The target was an NLP/P60 protein from Chlorobium, possibly a single domain of it. The site comprised a helical stretch near its N terminus, together with neighbouring loops and strands.

Target sequence: MQKFFVHVTQYFGTRYRSGGQTPAGFDCSGFVRFMFSKVFNMELPRSSREMAAIGNKIAKNELQPGDLVFFQTSGSRINHVGIFIGNDTFVHSSLTKGITEDQLKQNYYEKRFAGAVRLFDAYSGIKQKSAEIDSEPS

Starting antibody Fv: VH: QVQLVESGPGLVQPSQSLSITCTVSGFSLSQALIHWVRQSPGKGLEWLGVISPTISTYYNAAFISRLSITKDNSKSQVFFKMNSLQPNDTAVYYCDRKGNGGPGRDYWGQGTLVTVSA VL: DVLMTQSPLSLPVSLGDQASISCRSSQTELDNFNFTFFEWYLQKPGQSPKLLIYKVSNLKYGVPDRFSGSGSGTDFTLKISRVEAEDLGVYYCFQILDSRLTFGGGTKLEIK

All structures were modelled, and every change in binding was predicted rather than measured. Binder residues carry HC (heavy chain) or LC (light chain), and unprefixed residues belong to the target. Numbering runs sequentially along each chain, not by an antibody scheme. Each round modified the best design so far, the incumbent, and substitutions were kept only where stated.

Round 1 tested HC S52->A + LC F35->L. The serine had hydrogen-bonded to E101, and the phenylalanine had rested on P23. The variant came out far behind in the prediction and could not be placed reliably on the target. Losing either the hydroxyl or the aromatic ring may have been responsible.

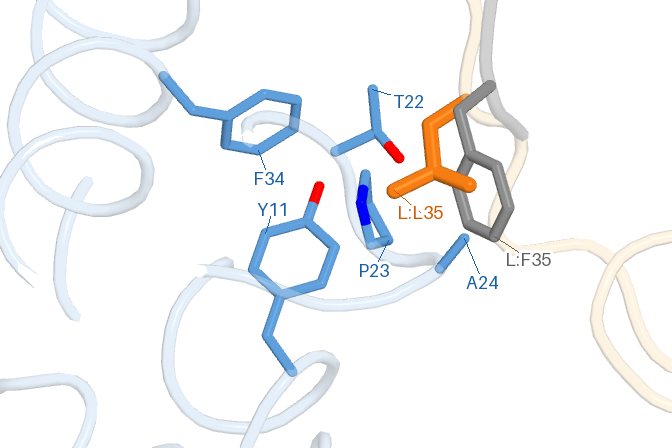
LC F35->L near T22 and P23, overlaid on the earlier pose, with the old side chain gray, the new one orange and target residues blue. Here and below, any dashes link polar atoms that lie close in one sampled model; the text goes by what most predictions agree on, which may be fewer bonds.

Round 2 made HC S56->N, at a serine lying against F5. The prediction put it about level with the incumbent. The asparagine hydrogen-bonded to N87 instead, and bonds to Q2 and H7 appeared elsewhere, but HC Y58 left V6. Gains and losses may have cancelled.

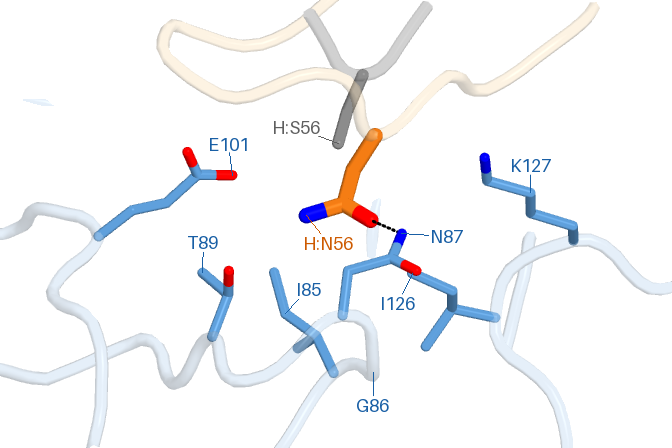
HC S56->N beside I85, G86 and N87.

In round 3, HC G99->W replaced a CDR-H3 glycine that only grazed F12. This design came out behind, with no dependable binding pose. The loop may have lacked room for an indole or needed glycine's flexibility.

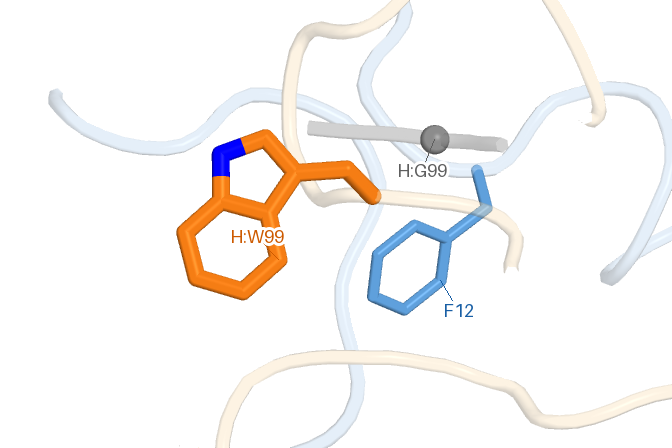
HC G99->W next to F12.

Round 4 combined LC F33->Y + LC L101->Y. The phenylalanine had contacted T22 and F34, and the leucine V6. The pair came out ahead in the prediction and became the incumbent. In a shifted pose, LC Y33 retained F34, LC Y101 hydrogen-bonded to T9, and LC S99 gained a backbone hydrogen bond with Q10. A tyrosine reaching a polar partner on the helix plausibly helped, although neither substitution was tested alone.

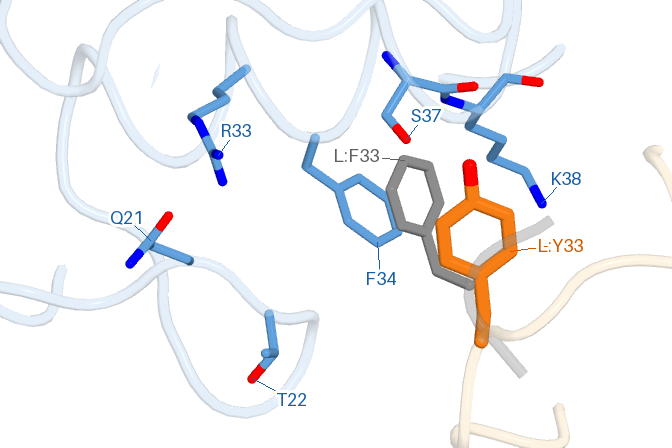
LC F33->Y among T22, F34, S37 and K38.

Round 5 introduced LC I96->L, where the isoleucine by then touched only Q10. The prediction placed the variant ahead, and it was carried forward. Leucine spanned V6, H7 and Q10, while HC S56 gained a bond to E101 and HC Y58 reached Q2 and K3. Branching farther from the backbone probably fitted the helix surface better at the same side-chain size.

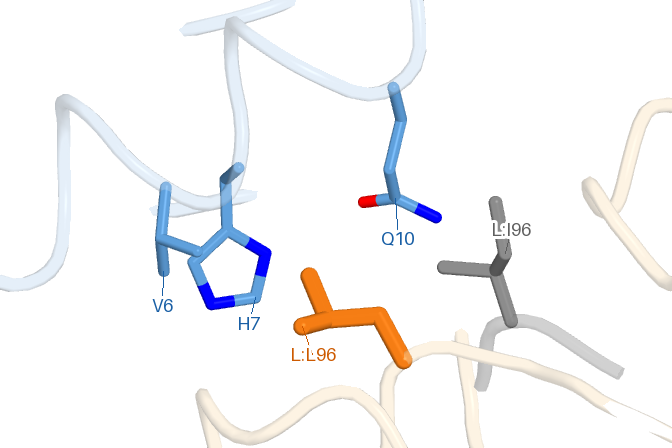
LC I96->L facing V6, H7 and Q10.

Round 6 applied HC V50->L + LC F37->L + LC L96->I. The valine had brushed F5 and T9, the phenylalanine had met Q10, and the leucine had covered V6, H7 and Q10. The result fell far behind. The pose moved, with HC L50 on T9 and LC L37 on Q10 and Y11, but LC I96 again reached only Q10 and HC L33 lost T9. Undoing the previous gain probably contributed, though the other substitutions may have added to the cost.

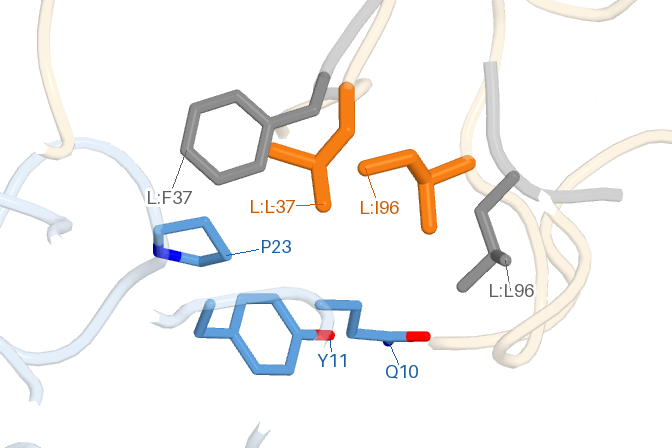
LC L96->I + LC F37->L near Q10, Y11 and P23, with the old binder overlaid on the new pose.

Round 7 tested HC S56->W + LC F35->N + LC S99->W. The HC serine had touched F5 and bonded to E101, the phenylalanine had lain on T22 and P23, and the LC serine had touched K3 and bonded to H7. In the prediction, this set came out behind. HC W56 contacted F5 and I85, LC W99 covered K3, V6 and H7, and LC N35 kept only P23. The added bulk apparently did not repay the two lost hydrogen bonds and reduced CDR-L1 contact.

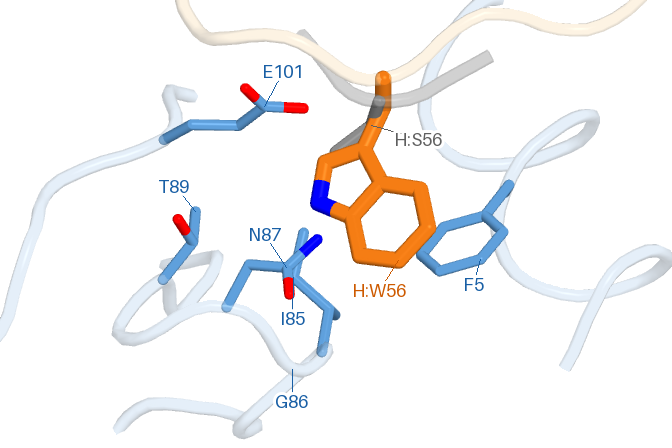
HC S56->W near F5, I85 and E101.

Round 8 brought HC S52->Y + HC T54->G + LC F35->R. Both HC residues had hydrogen-bonded to E101, the serine also touching F5, while the phenylalanine had covered T22 and P23. The design finished far behind, and its pose was uncertain. Tyrosine may have been too large for the space beside E101, or arginine a poor replacement for the ring, but their effects could not be separated from the glycine's.

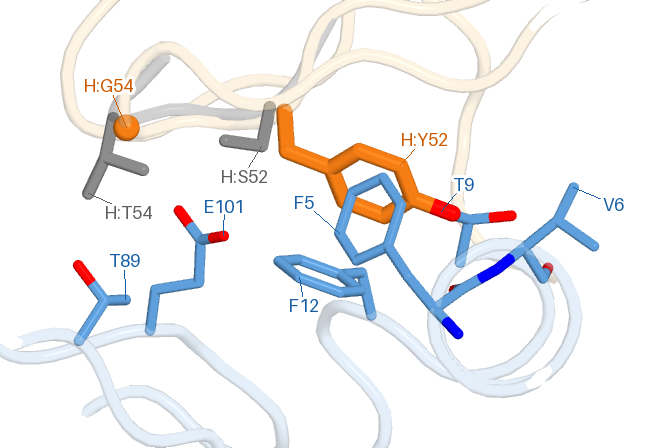
HC S52->Y + HC T54->G near F5, T9 and E101, overlaid on the earlier pose.

Round 9 made LC D98->G, at a residue with no persistent target contact. The prediction was essentially unchanged. Glycine likewise found no partner, which probably explains the tolerance, although LC K55 lost its bond to the P23 backbone.

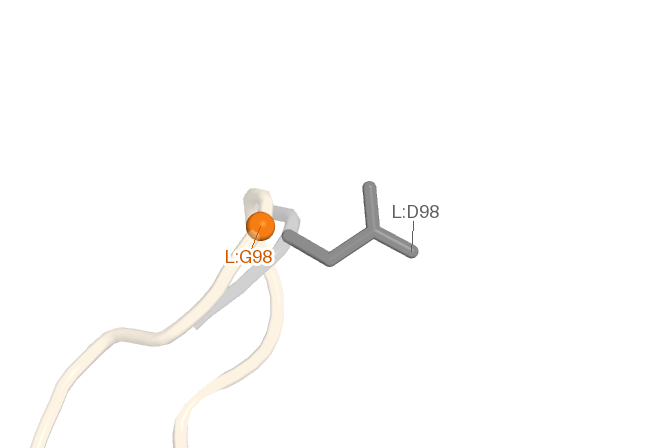
LC D98->G, with no target residue near enough to draw.

Round 10 combined HC P53->L + HC S56->N + LC T36->E. The proline had sat on F12, the serine had engaged F5 and E101, and the threonine had lacked a steady partner. This variant came out ahead, and all three substitutions were kept. The pose shifted: HC L53 made a backbone hydrogen bond with E101, HC N56 lay against I85 and bonded to N87, and LC E36 bonded to Y11. Since the asparagine alone had been neutral earlier, the gain presumably depended on its companions or the altered background.

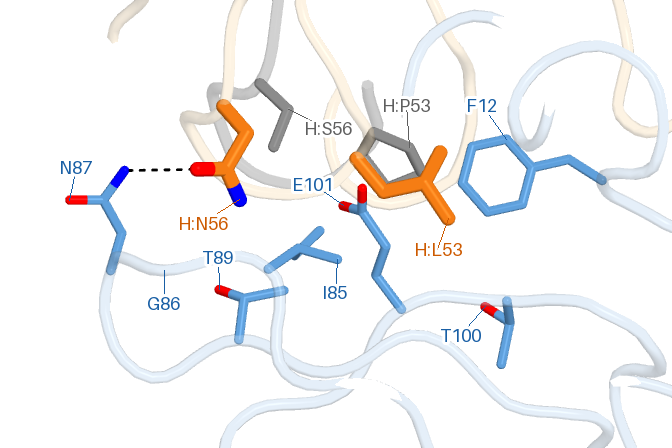
HC S56->N + HC P53->L with F12, I85, N87 and E101.

In round 11, LC L30->P replaced a leucine that just reached H7. It came out neither ahead nor behind. Proline made no lasting contact, suggesting that this position contributed little.

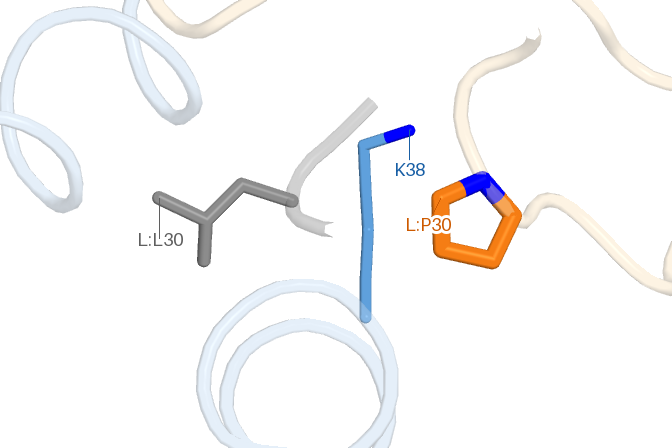
LC L30->P near K38, with the old binder overlaid on the new pose.

Round 12 tested HC S52->T + HC P103->G + LC R100->T. Of the old residues, only the serine had steadily engaged the target, by bonding to E101. Variant and incumbent were roughly tied in the prediction. HC T52 kept that bond and also leaned on E101, while the other two positions stayed unengaged. Either small hydroxyl side chain seemed adequate.

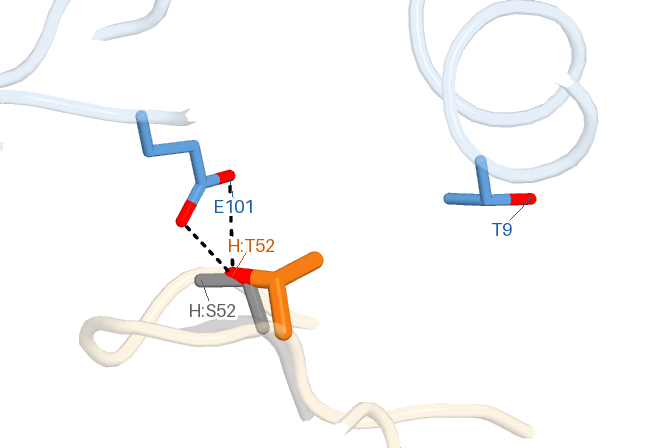
HC S52->T beside T9 and E101.

Round 13 paired HC L53->M + LC S99->H. The leucine had made a backbone bond with E101, and the serine had touched K3 and bonded to H7. The outcome was about even. Both replacements preserved these interactions, with methionine adding packing against F12, T100 and E101, and histidine against H7. The contacts did not explain why this brought no advantage.

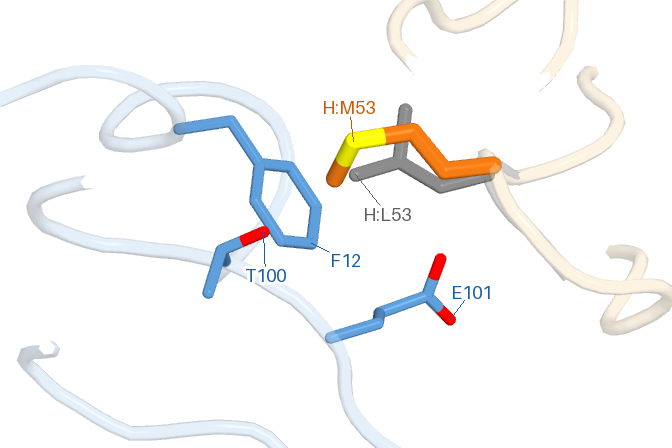
HC L53->M with F12, T100 and E101.

Round 14 applied LC Y33->I + LC S99->D + LC Y101->Q. LC Y33 had rested on K38, the serine had engaged K3 and H7, and LC Y101 had covered V6 and Q10 while bonding to T9. The prediction left this design far behind. As the pose moved, isoleucine kept K38 and aspartate kept K3, but the H7 and T9 bonds disappeared and glutamine only skimmed V6 and Q10. HC Y58 also lost V6 and T9. Reduced contact with the helix was the likely cause.

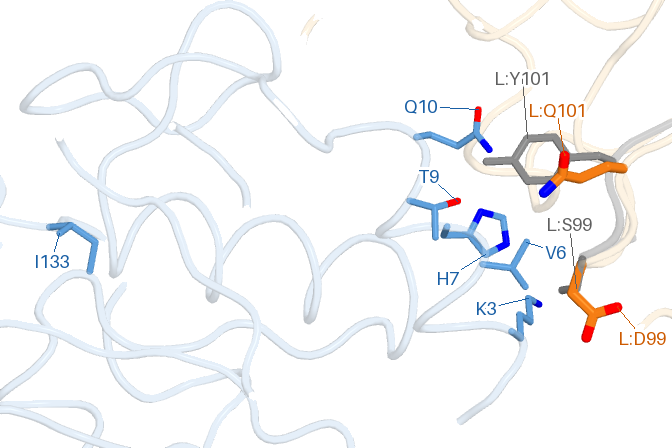
LC S99->D + LC Y101->Q along K3, V6, H7, T9 and Q10.

Round 15 tested HC S52->T + HC T54->G + LC K60->V. The serine had bonded to E101, HC T54 had bonded to T89 and E101 and touched Q103, and the lysine had made no steady contact. The combination came out ahead in the prediction and was adopted. HC T52 and the HC G54 backbone both bonded to E101, and LC V60 remained unengaged. HC N56 gained a bond to the G86 backbone as HC L53 lost its bond to E101. Glycine may have let CDR-H2 settle against the strands, although no variant isolated it.

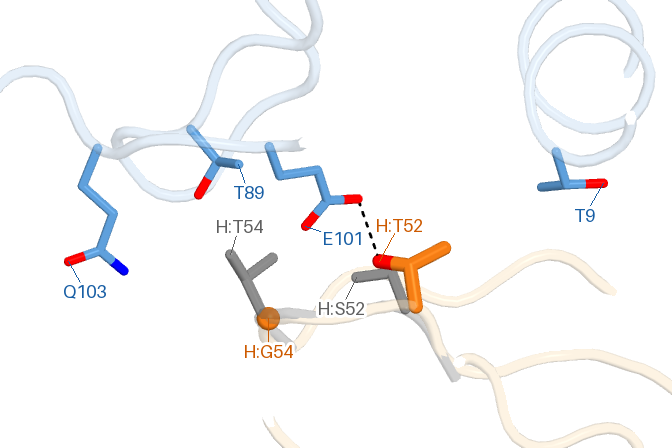
HC T54->G + HC S52->T near T89, E101 and Q103.

The round 15 design was the best overall, far ahead of the start in predicted binding and with a confidently modelled interface. It carried HC S52->T + HC P53->L + HC T54->G + HC S56->N + LC F33->Y + LC T36->E + LC K60->V + LC I96->L + LC L101->Y.

Final sequence: VH: QVQLVESGPGLVQPSQSLSITCTVSGFSLSQALIHWVRQSPGKGLEWLGVITLGINTYYNAAFISRLSITKDNSKSQVFFKMNSLQPNDTAVYYCDRKGNGGPGRDYWGQGTLVTVSA VL: DVLMTQSPLSLPVSLGDQASISCRSSQTELDNYNFEFFEWYLQKPGQSPKLLIYKVSNLVYGVPDRFSGSGSGTDFTLKISRVEAEDLGVYYCFQLLDSRYTFGGGTKLEIK

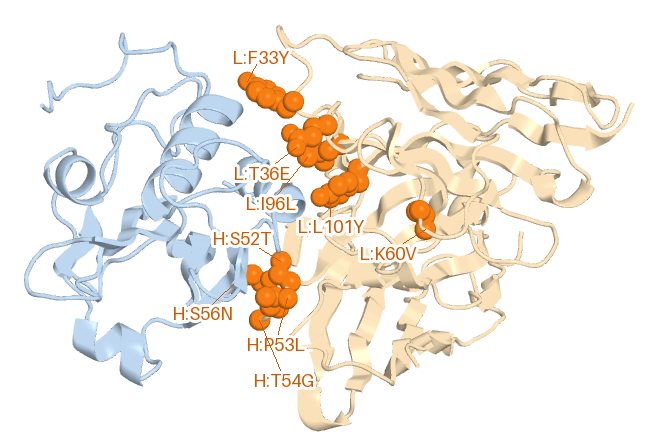
The final complex, with the target pale blue, the binder pale orange and side chains differing from the start as orange spheres.

Overall, the predictions favored covering the target helix with both chains. LC L96 fitted V6, H7 and Q10 better than isoleucine, the only gain traced to a single substitution. Aromatic side chains at HC Y58 and LC Y101 lay along the helix, the latter bonding to T9, while serine or histidine at LC 99 supplied a bond to H7. Hydrophobic HC L33 and HC L53, with HC N100, covered F12. Toward the strands, the favored CDR-H2 combined a small hydroxyl side chain at HC 52 and glycine at HC 54 for E101 with asparagine at HC 56 for G86 and N87.

The predictions disfavored tryptophan at HC 99. On the weaker evidence of combined substitutions, they also argued against alanine or tyrosine at HC 52, replacing LC F35 or LC Y101, and trading small hydrogen-bonding residues at HC 56 and LC 99 for tryptophan.